User: The target is the assimilatory nitrite reductase (NAD(P)H) small subunit from Acidobacteriota: MSWIRITNAADFPLREGRAVTLGGEEIAIFNLGERFLAVSNRCPHRGGPLADGILSGDSVVCPLHAWKVCLTSGEVKRPPEQDACARTFPVKVVDGVVHVQWAAVQAEAA

The starting antibody Fv, numbered sequentially along each chain, is: VH: EVQLVESGGVLVKPGGSLKLSCAASGFTFDDFRMSWVRQTPEKRLEWVATIKSDGSEAYYTDDVKGRFTVSRDNARNNLFLQMSHLRSEDTGIYYCSRFKSSTGFEFWGRGTTLTVSS VL: DIQMTQSPTSLSVSVGETVTITCRISENAGYRLAWYQQKEGKSPQLLVYAISNLEDGVPSRFSGSGSGTQYSLKINSLQSEDFGNYYCQHSRNSRSTFGGGTKVEIK

This is the structural model for those sequences.
């Protein structure tokens, strides 16, 4: 179990996302005011950068094709018929610093 | 605090029908997929069905396709399982669970017991 | 379909012993591997998710590990409240599969 120190919470503008790279994996982190949420930066559709998306409630709208992804569950809220979701990551703030729980995923067998 | 309360389990004869309900509270219900998982008398856990957060699609284990229908009422925070053509193999404890693809079955109700017997 | 084989089926152990439960999966699970604990007369509870992440409130004596097709749950210095049934689980394409379970009981 690895909590990775990211940066000060104050460096995240309210209702905006920031992408960070951990071990070659991009993670989008969003400041929702009272809490931070994190998902894979790759939109489940075609990998659009969710950190550059627009927040709508507790969801983000992907900038490429406007898929709406719930940040708490990873659920694709729009379009409704898709069996896809974004991976979510735990986030906490300790002494004003954002931390994300992340560990390198071992390579899959060929 | 997340709470999931199942109801509707009773004794039913083979070939019968029954509707199970689950009342959810303590979270934004329509943000999450919801699932039914059953536990057999032999203590095996079997996934039964999952429904998307908006109710637009549902997925079933092969054994129940065509016999069971999962549905949800997001206005009232309820999950349902309509069962028909019940078999003795459907006997078990049915759990309502909040499902997240990246995590699994995060929270479970206390279960409701279905017995299918002559 | 995905097949999951959990071993051992049962264990008789004493408090303070170390327990290892193994789950083998017919394909690579990636990160989507979870463990559940079910105490006598209770519902299952999420214990470990994404291979090695402890759910909130789970004691540090529990640890998950593994990759590819083989995964393990370890209980260091087992406590009296740890007796019960343990299940591994994997999800793919909205389908989920559980292991057959492991009963951990007092010797």
């Amino acid at each position: 179990m690895s909590w990775i120190r990211i940066t000060n919470a104050a460096d995240f503008p309210l209702r905006e996302g920031r992408a960070v790279t951990l071990g070659g994996e991009e993670i989008a982190i969003f400041n929702l005011g009272e809490r931070f949420l994190a998902v894979s930066n790759r939109c489940p559709h075609r990998g659009g950068p969710l950190a550059d998306g627009i927040l709508s409630g507790d969801s983000v709208v992907c900038p490429l094709h406007a898929w709406k992804v719930c940040l708490t569950s990873g659920e694709v809220k729009r379009p409704p018929e898709q069996d896809a979701c974004a991976r979510t990551f735990p986030v906490k703030v300790v002494d004003g610093v954002v931390h994300v729980q992340w560990a390198a995923v071992q390579a899959e067998a060929a | 605090e997340v709470q999931l309360v199942e109801s509707g389990g009773v004794l039913v004869k083979p070939g019968g029908s029954l509707k199970l309900s689950c009342a959810a509270s303590g979270f934004t219900f329509d943000d999450f997929r919801m699932s039914w998982v059953r536990q057999t008398p032999e203590k095996r856990l079997e996934w039964v069905a999952t429904i998307k957060s908006d109710g637009s699609e549902a997925y079933y284990t092969d054994d129940v396709k065509g016999r069971f229908t999962v549905s949800r009422d997001n206005a009232r925070n309820n999950l349902f399982l309509q069962m028909s053509h019940l078999r003795s193999e459907d006997t078990g404890i049915y759990y309502c669970s909040r499902f997240k693809s990246s995590t699994g079955f995060e929270f479970w109700g206390r279960g409701t017991t279905l017995t299918v017997s002559s | 379909d995905i097949q999951m084989t959990q071993s051992p089926t049962s264990l008789s152990v004493s408090v303070g012993e170390t327990v290892t439960i193994t789950c083998r999966i017919s394909e690579n699970a990636g990160y989507r591997l979870a463990w559940y604990q079910q105490k006598e007369g209770k519902s299952p509870q999420l214990l470990v998710y994404a291979i090695s992440n402890l759910e909130d409130g789970v004691p540090s004596r529990f640890s998950g590990s593994g990759s590819g097709t083989q995964y393990s749950l370890k209980i260091n210095s087992l406590q009296s409240e740890d007796f019960g049934n343990y299940y591994c689980q994997h999800s793919r394409n909205s389908r989920s599969t559980f292991g057959g379970g492991t009963k951990v009981e007092i010797k």

Reply: All structures and outcomes here are computed, with no experimental confirmation.

User: What does VL Y31R do?

Reply: Computed binding goes down sharply. The tyrosine rests against target R87, where another arginine might be repelled, though the mutant cannot be placed reliably.

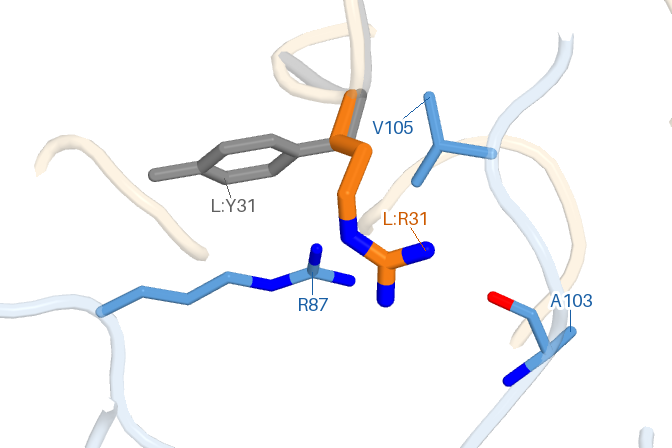
VL Y31R overlaid on the earlier pose, with the old side chain gray, the new orange, and target R87, A103 and V105 blue. Dashes in these pictures mark polar contacts in a single prediction; some don't hold up in repeat predictions, and the text doesn't count them.

User: And VH T103Y?

Reply: It is predicted to be very damaging. The threonine has no stable target contact and the mutant's pose is uncertain, so contacts offer no explanation.

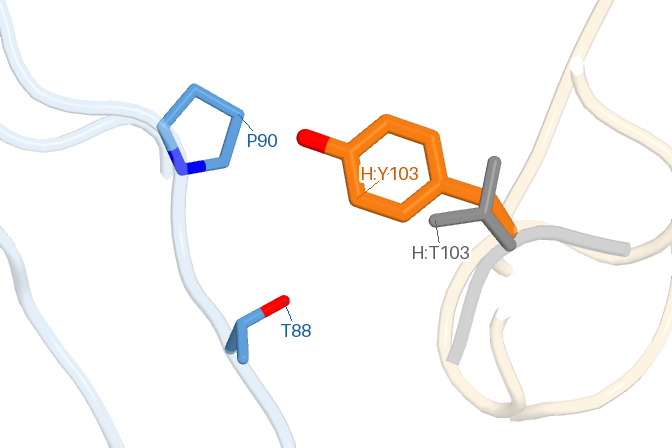
VH T103Y with target T88 and P90.

User: What about VH K52Q, S53N and S102A?

Reply: Together they are predicted to diminish binding greatly. VH K52 and S102 hydrogen-bond to target Q82 and T88 respectively, and VH S53 touches target E75. Losing these contacts could matter, but no dependable pose emerges.

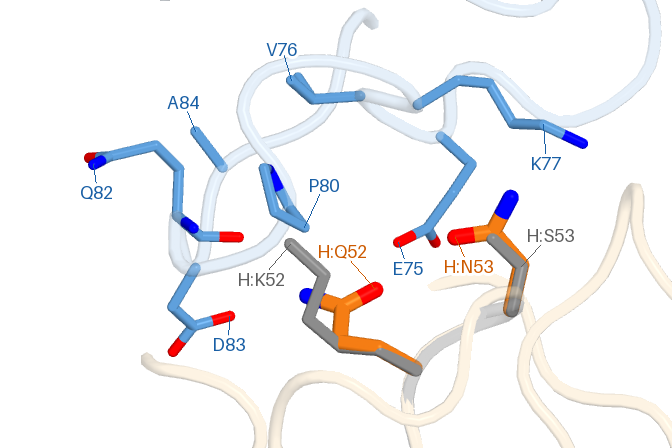
VH K52Q and S53N overlaid on the earlier pose, with target E75 and Q82.

User: VL N53W?

Reply: Computed binding drops steeply. The asparagine hydrogen-bonds to target Q101, which bulky tryptophan may not manage, although its placement is unresolved.

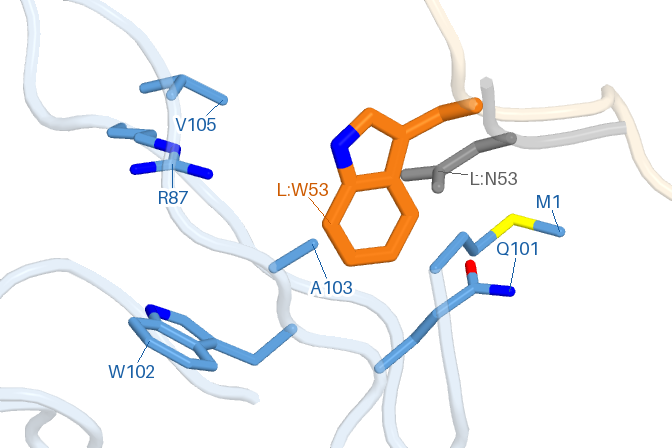
VL N53W with target M1, Q101 and W102.

User: How do VH D54S, S101D and T103Y fare?

Reply: They are predicted to boost binding, making this the current lead. VH D101 keeps the contact with target C85, and VH Y103 grazes target T88 and P90. VH D54S removes a charge near target P80. Since T103Y alone is unfavorable, the gain probably depends on its companions.

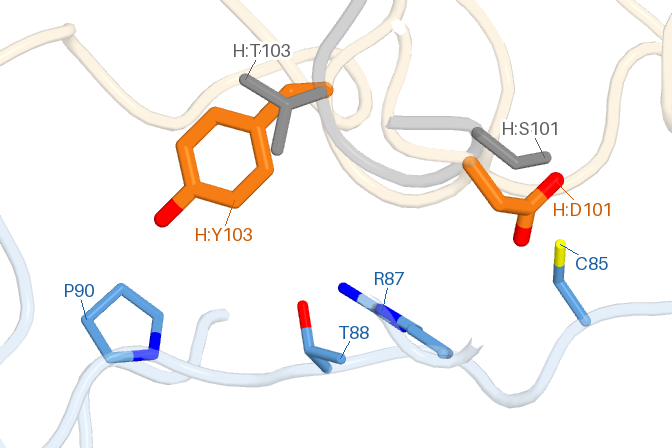
VH S101D and T103Y with target C85, T88 and P90.

User: VH D31K and Y59F with VL N53Y?

Reply: This set is predicted to be severely damaging. VH D31 forms a salt bridge with target K77, so reversing its charge is a plausible cause. Without a reliable pose, neither VL N53Y nor the hydroxyl lost near target D83 can be excluded.

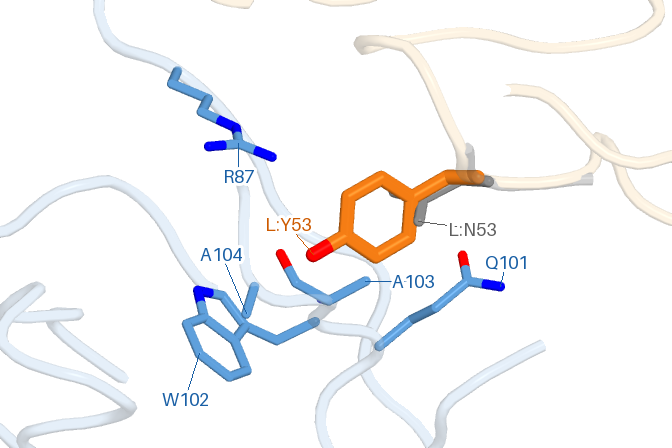
VL N53Y overlaid on the earlier pose, with target Q101, W102 and A103.

User: VH D101G with VL Y49E and S52D?

Reply: Computed binding falls a long way. VL D52 gains a hydrogen bond to target M1, and VH G101 one to target S73. However, those from VL Y49 to target Q101 and VH K100 to target T72 disappear, and they may matter more.

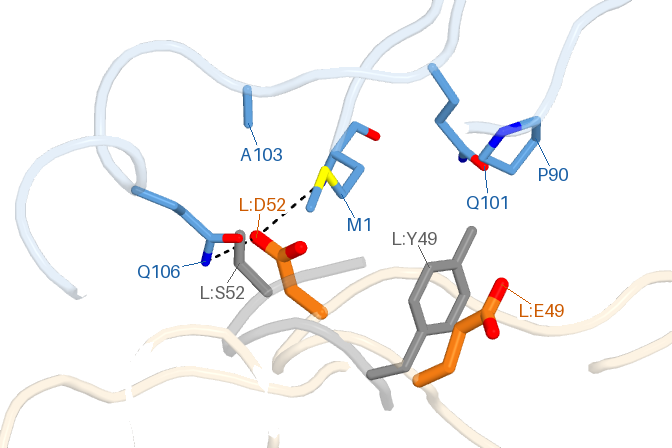
VL S52D and Y49E with target M1, P90 and Q101.

User: What does VL N93G do?

Reply: Computed binding goes up, and this mutant becomes the current lead. Both residues only brush target D83, while VL S67 newly meets target Q106. Glycine's flexibility may let VL settle differently.

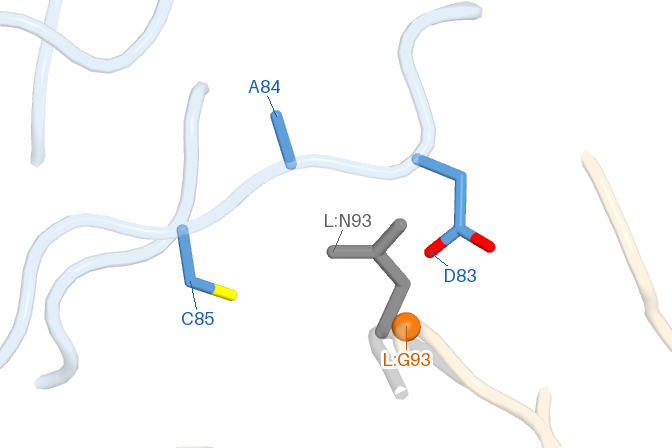
VL N93G with target D83, A84 and C85.

User: VH R33Y and K100T with VL N53W?

Reply: They are predicted to diminish binding severely. VH Y33 hydrogen-bonds to target D83 but cannot replace arginine's salt bridges to target E75 and D83. Shorter VH T100 loses the bond to target T72. VL W53 spreads across target M1, Q101 and their neighbors, apparently without compensating.

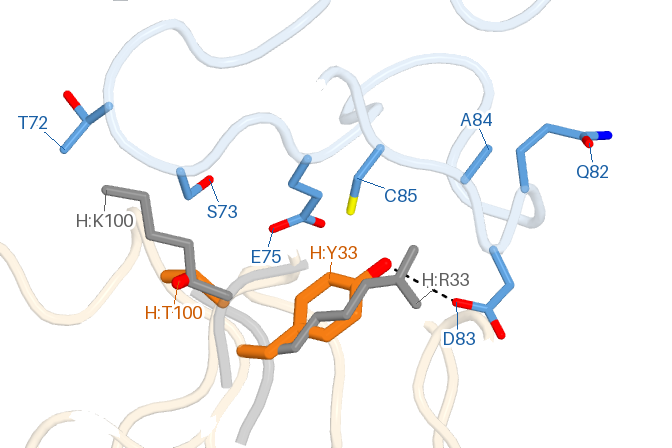
VH R33Y and K100T with target T72, E75 and D83.

User: VH Y59K and K100R with VL Y31F?

Reply: Computed binding goes down heavily. VL F31 preserves the ring's contacts, but VH K59 hardly reaches target D83, and VH R100 keeps the bond to target T72 while leaving T88. Lost VH packing is a possible cause.

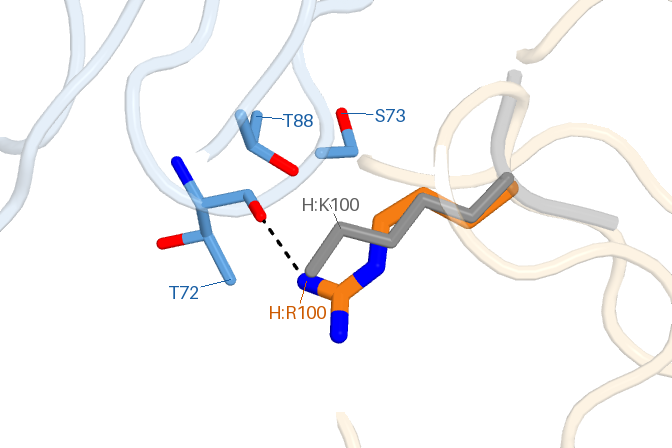
VH K100R with target T72, S73 and T88.

User: VH E57T and S102H with VL Y31F?

Reply: These are predicted to be tolerated, with little change, so the current lead stays. VH T57 only skims target E81, and VH H102 trades a bond to target T88 for contact with R87. VL F31 still lies against target R87 and V105, suggesting the hydroxyl is dispensable.

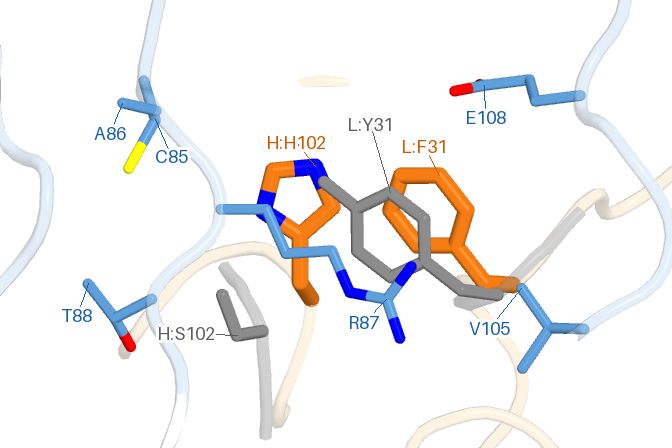
VL Y31F and VH S102H with target R87, T88 and V105.

User: How about VH E57T, D101N and Y103E?

Reply: The combination is predicted to be advantageous and becomes the current lead. VH T57 hydrogen-bonds to the backbone of target E81, and removing a glutamate there may ease repulsion. VH N101 still touches target C85, while VH E103 has no lasting contact. This mutant cannot separate their contributions.

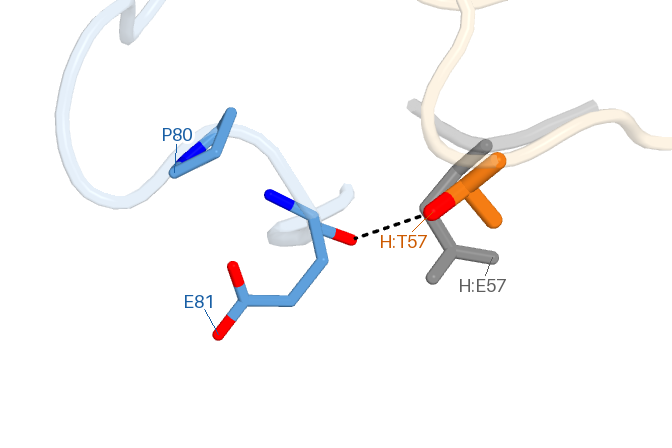
VH E57T with target P80 and E81.

User: VH S54K with VL I51T and S52N?

Reply: Computed binding declines sharply. VL T51 loses isoleucine's hydrophobic contact with target V105, while VH K54 and VL N52 make only glancing contacts. VH T57's bond to target E81 also goes, so both chains may contribute.

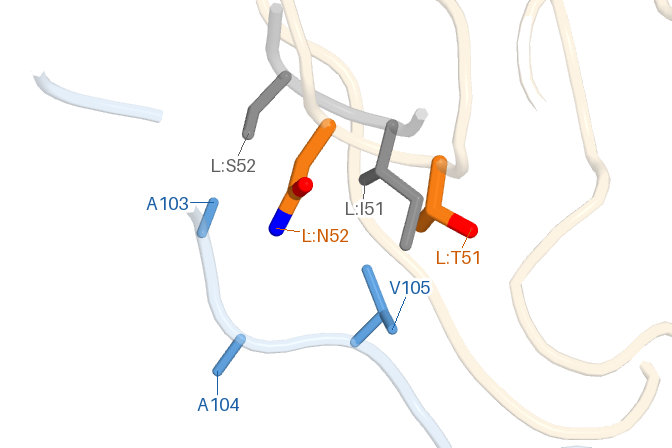
VL S52N and I51T with target A103, A104 and V105.

User: And VH T57I?

Reply: This substitution is predicted to diminish binding. Isoleucine leans on target E81 but has no hydroxyl to bond with its backbone, suggesting that threonine's polarity is useful here.

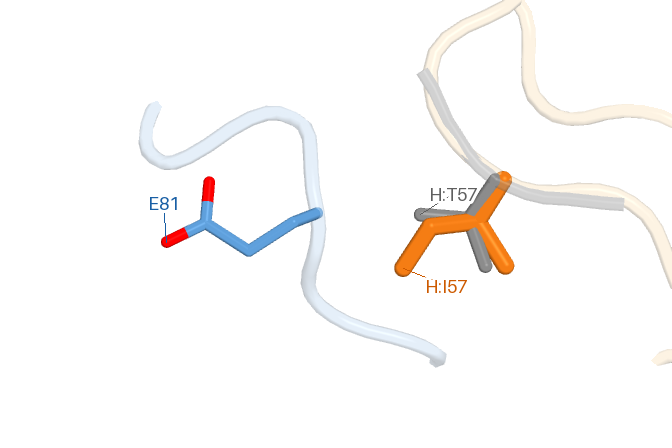
VH T57I with target E81.

User: VH E106A?

Reply: Computed binding goes down. Neither residue steadily touches the target, so the effect looks indirect. VH D31 loses its salt bridge to target K77 and approaches the like-charged target D58, while VH T57 loses its bond to target E81.

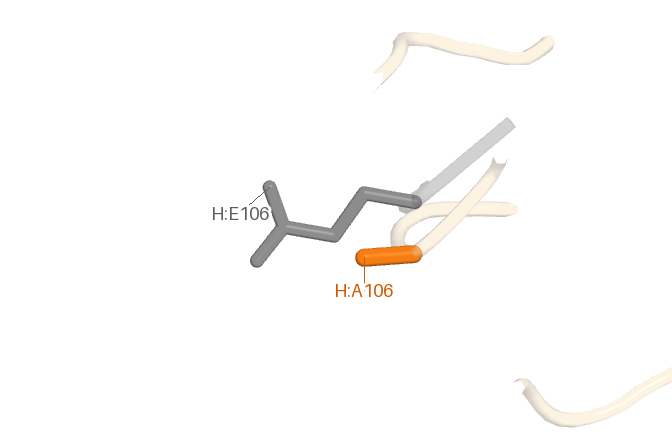
VH E106A, with no target residue close enough to draw.

User: What about VL N53S?

Reply: Computed binding is essentially unchanged, and the current lead is kept. Asparagine sits against target Q101, whereas serine merely brushes it, so that packing seems to contribute little.

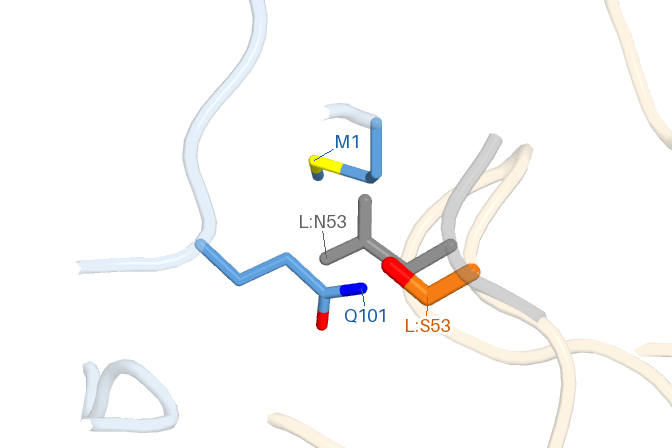
VL N53S with target M1 and Q101.

User: VH E103Y?

Reply: It is predicted to be damaging. Tyrosine gains only faint contact with target T88 and P90, while hydrogen bonds from VH T57 to target E81 and VH S102 to target T88 are lost. Glutamate may help indirectly, by leaving that fit undisturbed.

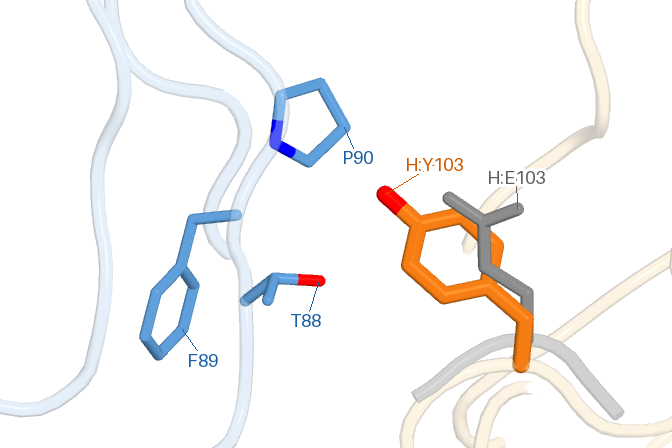
VH E103Y with target T88, F89 and P90.

User: VH T57R with VL Y31M and G93N?

Reply: They are predicted to diminish binding substantially. VH R57 loses the bond to target E81, and VL M31 touches target V105 instead of R87. VL G93N also undoes an earlier gain, so any of the three could contribute.

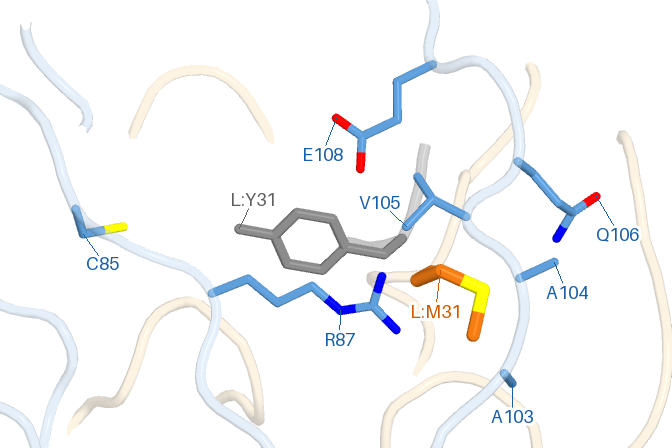
VL Y31M with target R87 and V105.

User: Which design comes out best overall?

Reply: The one carrying VH D54S, E57T, S101N and T103E with VL N93G, whose computed binding is far above the start's: VH: EVQLVESGGVLVKPGGSLKLSCAASGFTFDDFRMSWVRQTPEKRLEWVATIKSSGSTAYYTDDVKGRFTVSRDNARNNLFLQMSHLRSEDTGIYYCSRFKNSEGFEFWGRGTTLTVSS VL: DIQMTQSPTSLSVSVGETVTITCRISENAGYRLAWYQQKEGKSPQLLVYAISNLEDGVPSRFSGSGSGTQYSLKINSLQSEDFGNYYCQHSRGSRSTFGGGTKVEIK

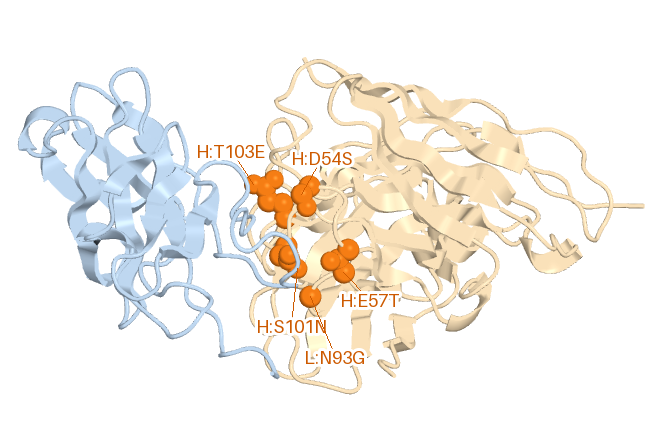
The final complex, with the target pale blue, the binder pale orange and side chains differing from the start as orange spheres.

User: What does this target want from a binder?

Reply: The predictions favor complementary charges, with VH R33 facing target E75 and D83, VH K52 facing target E75, and VH D31 facing target K77. They also favor side chains that hydrogen-bond to the target's backbone: VH T57, K100 and S102 reach target E81, T72 and T88 respectively.

Around these, the preferred design places aromatic VH Y59 on target D83 and VL Y31 on target R87, bonds VL Y49 to target Q101, and sets hydrophobic VL I51 against target V105. Much of this rests on grouped substitutions. Single ones support VH T57, E103 and E106, VL Y31 and G93, and a small polar residue at VL 53.

The predictions argue against removing the paired charges, replacing the ring at VL 31 or putting a bulky aromatic at VL 53, even when new contacts appear.